Scientist: The surface this antibody Fv covers on Naegleria profilin is largely a tryptophan-bearing helix near the N-terminus, along with the tail before it, a neighbouring strand and the C-terminal helix.

The target sequence is: MATLPWTQWVQGALLAPSAASGVEAVLLIGKDGAMWGLAGNWNVSPTEAQSLAALLKGWTEQSAPISPTFAGSKFMGIRCDGTEFVCNGPNKTAAVGVVCPKTVVVAMGKLEQARTISAAIGKAVSAVNEYL

The starting design is: VH: EVQLVESGGGLVKPGGSLRLSCAASGYTFTSYVIHWVRQAPGKGLEWIGYIFPALGFTHYNEKFKTRFTISVDKAKNSAYLQMNSLRAEDTAVYYCTRSESSSPYFDYWGQGTLVTVSS VL: DIQMTQSPSSLSASVGDRVTITCRASEDISKYLAWYQQKPGKVPKLLIYDASTLHTGVPSRFSGTGSGTDYTLTISSLQPEDVATYFCQQTLIPPYTFGQGTKLEIK

Structure prediction before any mutation:
């Protein structure tokens, strides 16, 4: 898991350049719940990844906000628009997720930085869009 | 039909070098990881390393990383294993094999190419 | 490195027998395990991945189970074409290590 090529990608594309964006941790999963990559000292379990995939099954802009659990902490959904979701976590954290054709990218950081986290995900995803 | 074909094996003296090739066809080359795995005569399987052609990332079994290098030519849909400082214990059949980028189980294998390291 | 130990190293069985091969990992691999079949003179072929998922085209007499450190490949009714060496492989963390193999023969 830890040394898969997508872990190298999330580390290099999202976590390493995080000073301006505020990305503190990144999870990349397949829509089937498989963990493709994980970076940033974030203990997301395979069970939590599978639960996120289940919450997003059939998900559209008409769906209710989701409330996933990451690393044992519940994140409470704020909004979704069919391609992105935002959740509040403990201690003023946020998880921002972007749904791609085969995958979901989730980045965690401070709630006050959720918009810059979202922009960082968009930039990173656009560079490898055909693979996600 | 997915196909992987190794070439470049042969007899080489200890201390020598050899480059193996793996020609891929029948699938989108950049979307899958290429691994090299070897099997000494009458022995089990040993993973050498991988390359992900889409992003150029590699990872090596520490046993080999000072002597072996994996590369790709995306225009030729080919991967390569450069082997240096060869020893008798490197005698094996060398396979290239494919996995999804998310999971390192090997769904297609080449037919292998034999490398013999002997005086 | 995660060590993979297979049992038995070899076995003989009759056509129609239920055959069980085991694989033990030196640490918890969370079902990140694949099984391969290598017939004499042939290349390895994927049978099972993620401990229990049957690869496309593999006969239904093959099955896998297990969790943690202990995993099992079962052939429910042995056929003559199942003569091969079987390998497990952990797929959790590099180096992606294989078991030493189990050679299966027909009596």
């Amino acid at each position: 898991m830890a040394t898969l090529p997508w872990t190298q990608w999330v580390q290099g594309a999202l976590l390493a350049p995080s000073a301006a964006s505020g990305v503190e941790a990144v999870l990349l999963i397949g829509k089937d719940g498989a963990m493709w990559g994980l970076a940033g000292n974030w203990n997301v379990s395979p069970t939590e990844a599978q639960s996120l995939a289940a919450l997003l099954k059939g998900w559209t802009e008409q769906s209710a906000p989701i409330s996933p659990t990451f690393a044992g902490s519940k994140f409470m959904g704020i909004r979704c628009d069919g391609t992105e979701f935002v959740c509040n976590g403990p201690n003023k954290t946020a998880a921002v997720g972007v749904v791609c054709p085969k995958t979901v990218v989730v980045a965690m950081g401070k709630l006050e930085q959720a918009r810059t986290i979202s922009a960082a995900i968009g930039k990173a995803v656009s560079a490898v869009n055909e693979y996600l | 039909e997915v196909q992987l074909v190794e070439s470049g094996g042969g007899l080489v003296k200890p201390g020598g070098s050899l480059r193996l090739s793996c020609a891929a066809s029948g699938y989108t080359f950049t979307s899958y990881v290429i691994h090299w795995v070897r099997q000494a005569p009458g022995k089990g399987l040993e993973w050498i390393g991988y390359i992900f052609p889409a992003l150029g990332f590699t990872h090596y079994n520490e046993k080999f990383k000072t002597r072996f290098t994996i590369s790709v030519d995306k225009a030729k849909n080919s991967a390569y294993l450069q082997m240096n400082s060869l020893r008798a214990e490197d005698t094996a059949v060398y396979y290239c094999t494919r996995s999804e980028s998310s999971s390192p189980y090997f769904d297609y294998w080449g037919q292998g190419t034999l490398v013999t390291v002997s005086s | 490195d995660i060590q993979m130990t297979q049992s038995p190293s070899s076995l003989s069985a009759s056509v129609g027998d239920r055959v069980t091969i085991t694989c033990r990992a030196s640490e918890d691999i969370s079902k990140y395990l694949a099984w391969y079949q290598q017939k004499p003179g042939k290349v390895p072929k994927l049978l099972i991945y993620d401990a229990s998922t049957l690869h496309t085209g593999v006969p239904s007499r093959f099955s896998g189970t297990g969790s943690g450190t202990d995993y099992t490949l079962t052939i429910s009714s042995l056929q003559p074409e199942d003569v091969a060496t079987y390998f497990c492989q952990q797929t959790l963390i590099p180096p992606y290590t294989f078991g030493q193999g189990t050679k299966l023969e027909i009596k």

With each chain numbered sequentially, what sits where?

Colleague: All the structures and outcomes here are computed, and none has been measured in the lab. Heavy-chain Y50, F52, L55 and F57, in CDR-H2, gather around the target's P5, W6, Q8 and W9, while A54 meets target Y131. In CDR-H3, S101 lies against target W6 and S102 against W36. Heavy-chain H59 and light-chain L92 and P94 meet the target's tail at M1 and T3.

Scientist: What happens in the first round, with heavy-chain F52→R and S101→L?

Colleague: Predicted binding is much weaker. Originally F52 rests on target P5 and W6, and S101 hydrogen-bonds to W6. The variant has no reliable pose. A charged arginine may suit those rings poorly, and leucine lacks serine's hydroxyl, but either could be responsible.

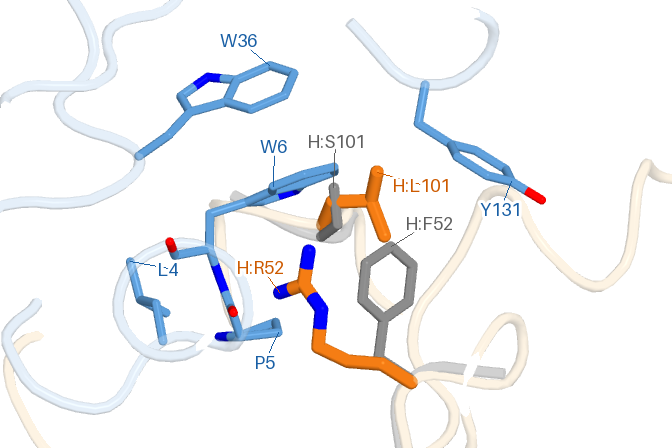
Heavy-chain F52→R and S101→L overlaid on the earlier pose near target P5, W6 and W36, with old side chains gray, new ones orange and target residues blue. Each close-up shows one of several predicted models, with close polar atoms joined by dashes; the discussion ignores those that don't recur across predictions.

Scientist: And heavy-chain F57→Y with S102→I?

Colleague: That pair is expected to reduce affinity sharply. F57 lies against target Q8 and W9, and S102 against W36. Both replacements add bulk, so crowding is possible, though no dependable pose emerges to show it.

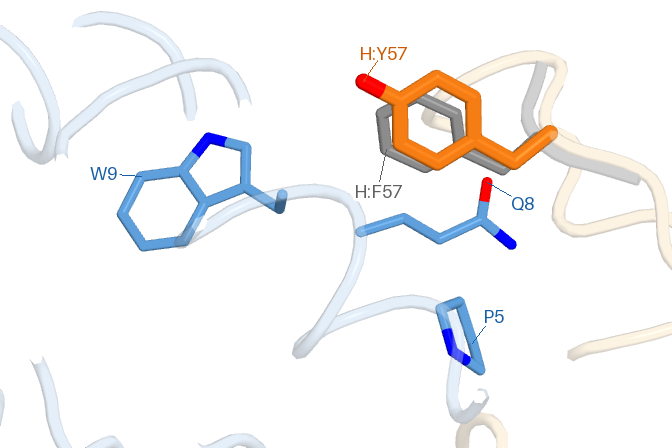
Heavy-chain F57→Y overlaid on the earlier pose, beside target P5, Q8 and W9.

Scientist: What about heavy-chain T30→Y, in CDR-H1, with S101→W?

Colleague: Predicted binding is greatly reduced. T30 only grazes target Y131, while S101 sits against W6. The variant's placement is uncertain, but tryptophan may be too large for the serine's space.

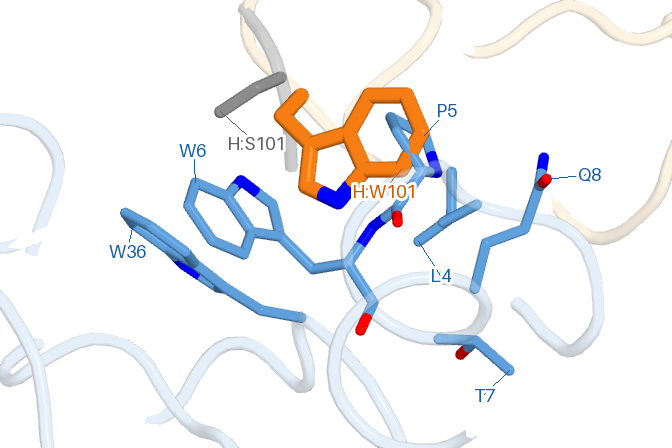
Heavy-chain S101→W overlaid on the earlier pose, near target P5, W6 and W36.

Scientist: How do heavy-chain Y50→W and F57→N fare?

Colleague: Predicted binding is much stronger, and this becomes the current lead. Y50 touched target P5 and hydrogen-bonded to Q8; the broader tryptophan spreads across L4, P5 and Q8. N57 trades phenylalanine's packing for hydrogen bonds to target Q8 and the P5 backbone, which suits an amide able to both donate and accept. Heavy-chain S101 loses its hold on target W6. The new contacts seem to outweigh that, though I can't divide the credit between the substitutions.

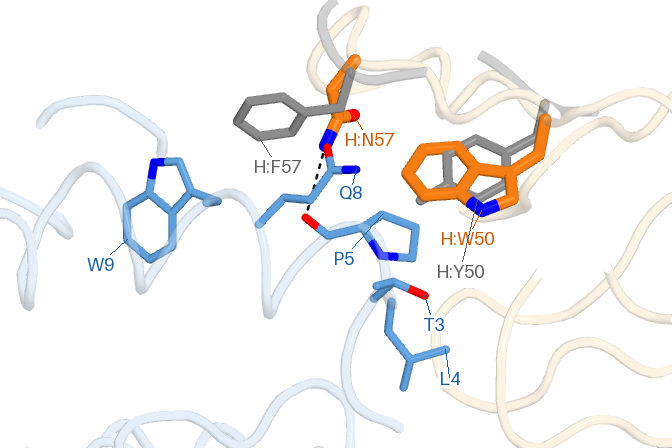
Heavy-chain Y50→W and F57→N beside target L4, P5, Q8 and W9.

Scientist: From that lead, what do heavy-chain N57→G and T58→V do?

Colleague: They are expected to lower affinity greatly, and the pose becomes uncertain. Glycine removes the amide that bonds to target P5 and Q8. T58 bonds to Q8 through its backbone, which valine retains, so any harm there would probably be indirect.

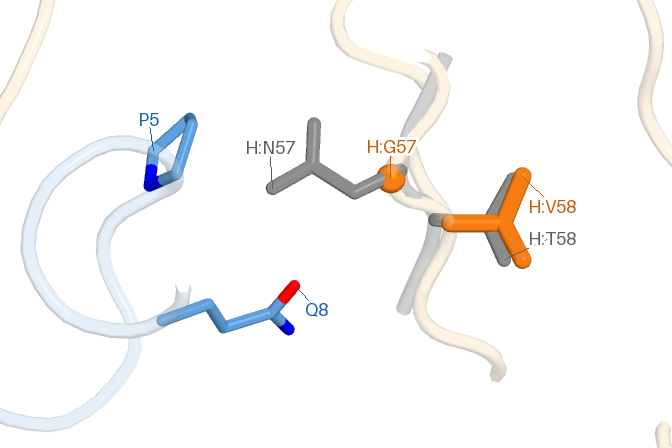
Heavy-chain N57→G and T58→V overlaid on the earlier pose, beside target P5 and Q8.

Scientist: Suppose heavy-chain F52→V is paired with light-chain Y32→A, in CDR-L1?

Colleague: Predicted binding is far weaker, with no trustworthy pose. Valine probably cannot cover target P5 and W6 as the F52 ring does. Light-chain Y32 has no consistent target contact, although it might support neighbouring loops.

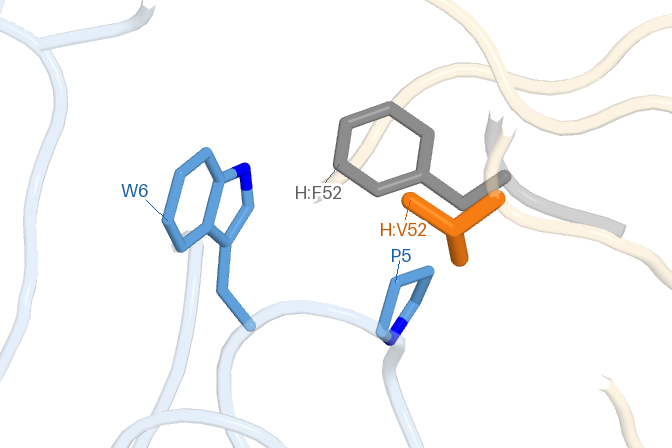
Heavy-chain F52→V overlaid on the earlier pose, beside target P5 and W6.

Scientist: And heavy-chain T30→I with A54→P?

Colleague: There is a large drop in predicted binding. Both positions lie against target Y131 in the current lead and still do afterwards, so the contacts don't explain it. Proline might strain CDR-H2, but that is a guess.

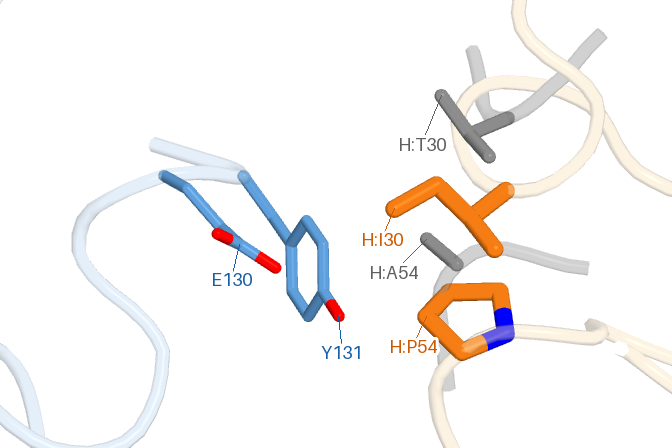
Heavy-chain T30→I and A54→P beside target E130 and Y131.

Scientist: What comes of heavy-chain W50→F and P104→M, the latter in CDR-H3?

Colleague: Predicted binding is strongly reduced, and the variant finds no convincing position. Phenylalanine offers less surface than W50 for target L4, P5 and Q8. P104 only brushes L4, though replacing it could alter the loop's shape.

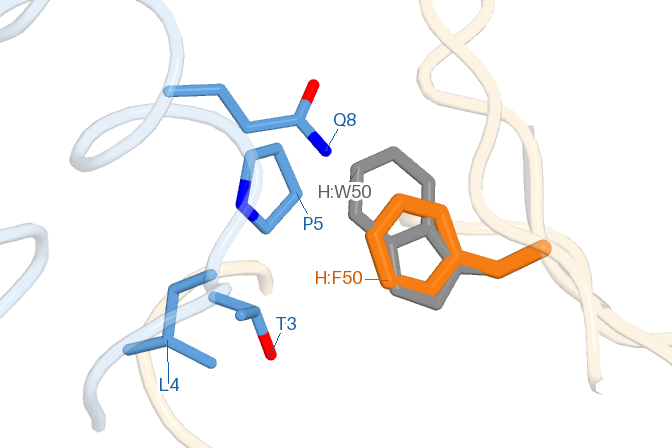
Heavy-chain W50→F overlaid on the earlier pose, beside target L4, P5 and Q8.

Scientist: How about heavy-chain A54→P with N57→I?

Colleague: Together they are expected to reduce affinity substantially. P54 still meets target Y131, but I57 merely skims P5 and Q8, where asparagine made hydrogen bonds. The bond from the heavy-chain T58 backbone to target Q8 also disappears. Losing this polar network is a plausible cause, with the proline another suspect.

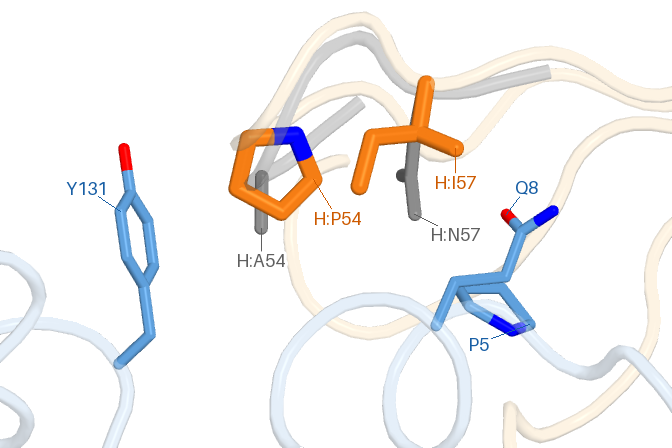
Heavy-chain N57→I and A54→P beside target P5, Q8 and Y131.

Scientist: What of heavy-chain T30→S and light-chain Y96→E, in CDR-L3?

Colleague: Predicted binding is weaker. Without threonine's methyl group, heavy-chain S30 only grazes target Y131. Light-chain Y96 lightly touched target T3 and L4, while glutamate makes no lasting contact. Each change appears to thin the packing.

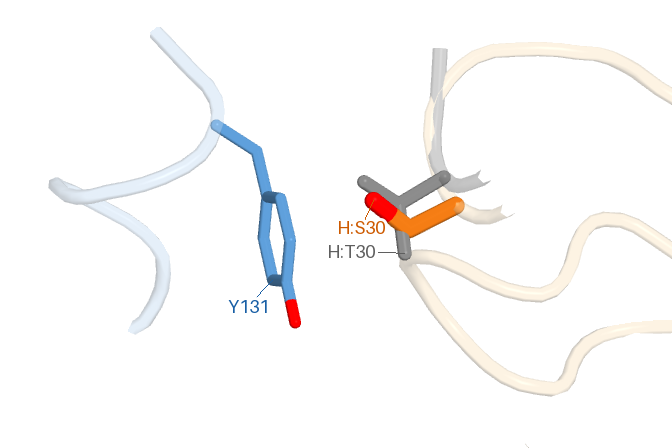
Heavy-chain T30→S beside target Y131.

Scientist: And heavy-chain T30→F with N57→T?

Colleague: Predicted binding falls steeply, leaving no reliable pose. Threonine is polar but shorter than N57, and may not reach target Q8 and the P5 backbone. Phenylalanine could also crowd target Y131, where T30 sits.

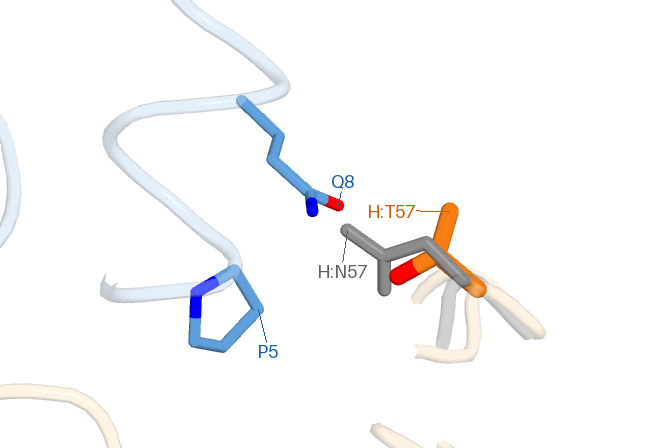
Heavy-chain N57→T beside target P5 and Q8.

Scientist: What does a round with heavy-chain N57→I and S102→N give?

Colleague: Predicted binding is reduced, and the pose shifts. I57 loses asparagine's hydrogen bonds and only brushes target W9 and V128. Where S102 rested on target W36, N102 bonds to the backbone of W6, T7 and W36 and lies against T7. These new bonds apparently don't make up for what is lost.

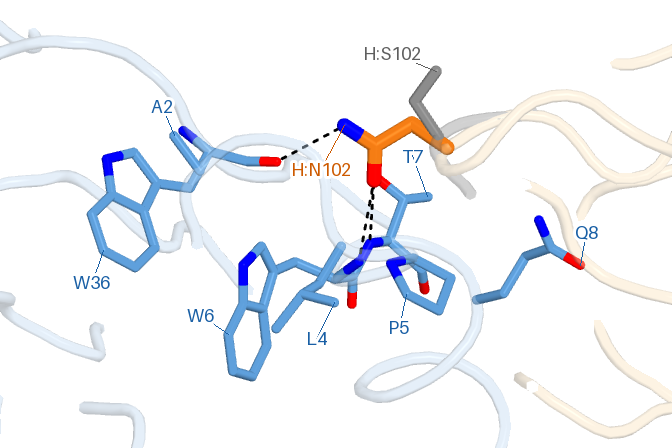
Heavy-chain S102→N near target W6, T7 and W36, with the old binder overlaid on the new pose.

Scientist: How do heavy-chain W50→Y and P104→G compare with the lead?

Colleague: Predicted binding is much weaker, and the placement is unresolved. Tyrosine presumably covers less of target L4, P5 and Q8 than W50 does, while glycine may loosen CDR-H3 beside L4.

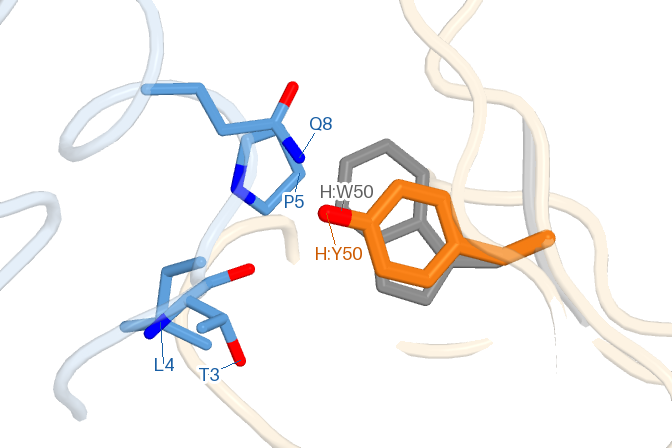
Heavy-chain W50→Y overlaid on the earlier pose, beside target L4, P5 and Q8.

Scientist: And heavy-chain A54→S with P104→D?

Colleague: Expected affinity is far lower, with no dependable pose. Serine adds polarity where A54 meets target Y131, and aspartate would bring a charge near the hydrophobic target L4. Either might be costly.

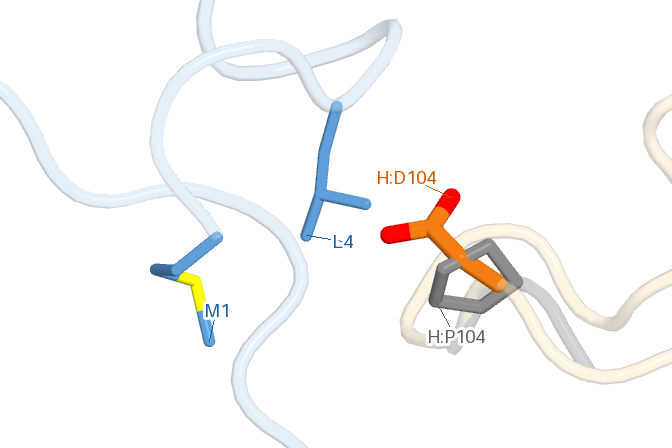
Heavy-chain P104→D overlaid on the earlier pose, near target M1 and L4.

Scientist: What about heavy-chain P104→S with light-chain L92→K?

Colleague: Predicted binding is improved, so this becomes the current lead. Heavy-chain S104 brushes target L4 just as proline did. Light-chain K92 only grazes target M1, losing the backbone hydrogen bond that L92 made. The contacts don't account for the gain, and neither substitution can be credited alone. It does show that position 104 can do without proline.

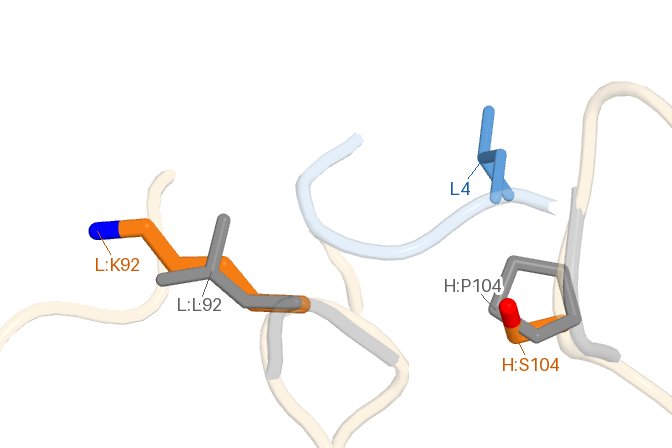
Light-chain L92→K and heavy-chain P104→S, with target L4.

Scientist: On that design, what follows from heavy-chain N57→G and S102→D?

Colleague: Predicted binding is greatly reduced, and no convincing pose remains. Glycine again removes the side-chain bonds to target P5 and Q8, and aspartate puts a charge where S102 meets the W36 ring. Both could contribute.

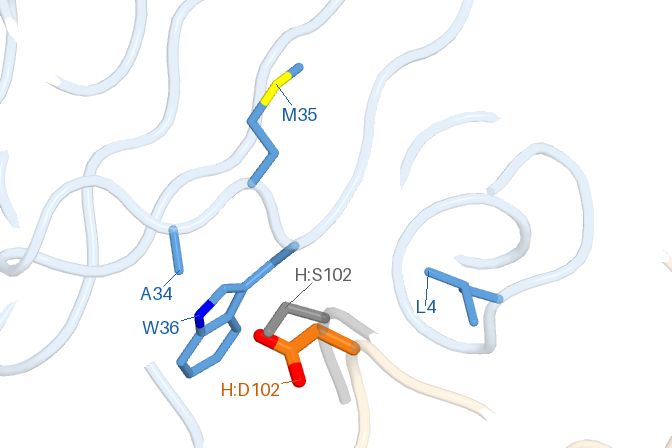
Heavy-chain S102→D near target A34, M35 and W36.

Scientist: And heavy-chain W50→Y with N57→I?

Colleague: That is expected to reduce affinity. Y50 keeps target P5 but gives up packing on L4 and Q8, and I57 lies against Q8 and W9 without asparagine's hydrogen bonds. Heavy-chain S101 regains target W6, and T30 bonds to Y131. However, heavy-chain V33 leaves target P5, and framework residue K74 loses its bond to Y131. The arrangement resembles the starting one, which suggests that tryptophan and asparagine together suit this helix better.

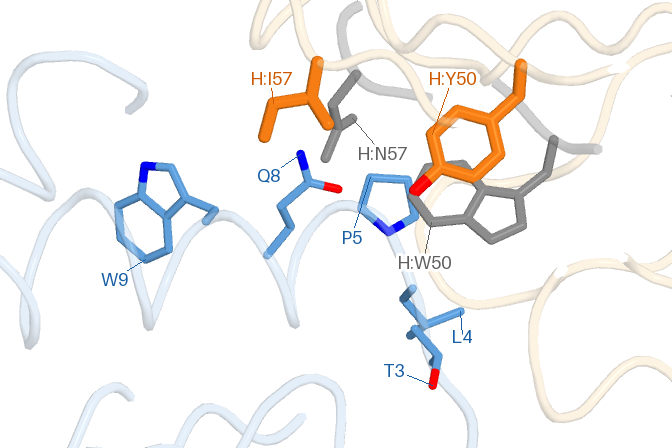
Heavy-chain W50→Y and N57→I beside target L4, P5, Q8 and W9.

Scientist: Which design comes out best overall?

Colleague: The one carrying heavy-chain Y50→W, F57→N and P104→S with light-chain L92→K. Its predicted binding is much stronger than the starting design's, and its interface is modelled with confidence.

Its sequence is: VH: EVQLVESGGGLVKPGGSLRLSCAASGYTFTSYVIHWVRQAPGKGLEWIGWIFPALGNTHYNEKFKTRFTISVDKAKNSAYLQMNSLRAEDTAVYYCTRSESSSSYFDYWGQGTLVTVSS VL: DIQMTQSPSSLSASVGDRVTITCRASEDISKYLAWYQQKPGKVPKLLIYDASTLHTGVPSRFSGTGSGTDYTLTISSLQPEDVATYFCQQTKIPPYTFGQGTKLEIK

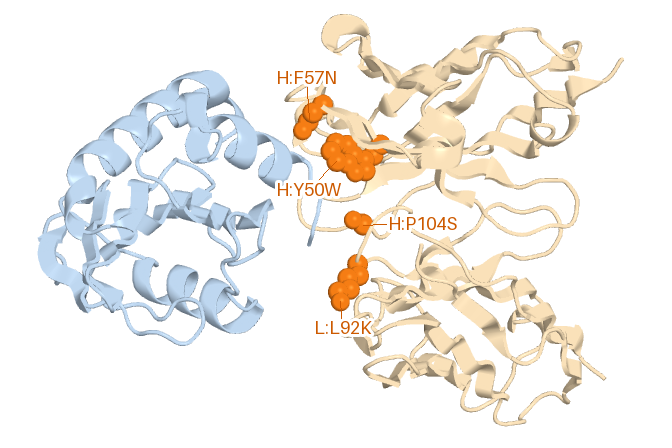
The whole final complex, with the target pale blue, the binder pale orange and side chains that differ from the start as orange spheres.

Scientist: So what does this target want from a binder?

Colleague: The predictions favor a close fit to its N-terminal helix, mostly through CDR-H2. On the heavy chain, that means a broad tryptophan at 50 over target L4, P5 and Q8, phenylalanine at 52 on P5 and W6, and a small amide at 57 bonding to Q8 and the P5 backbone, helped by the T58 backbone. Heavy-chain V33 and L55 add hydrophobic cover on target P5, W6 and W9.

Around that core, they favor keeping heavy-chain T30, A54 and K74 at target Y131, a small serine at heavy-chain 102 against target W36, and heavy-chain H59 and light-chain P94 at target T3. Heavy-chain S104 and light-chain K92 are favored as a pair, for unclear reasons.

Every substitution came with a partner, so the cautions are inferences. On the heavy chain, the predictions argue against smaller rings at 50, losing the ring at 52, proline at 54, replacing asparagine at 57, and bulk at 101 or 102. Nor do they reward extra hydrogen bonds elsewhere when those at target P5 and Q8 are given up.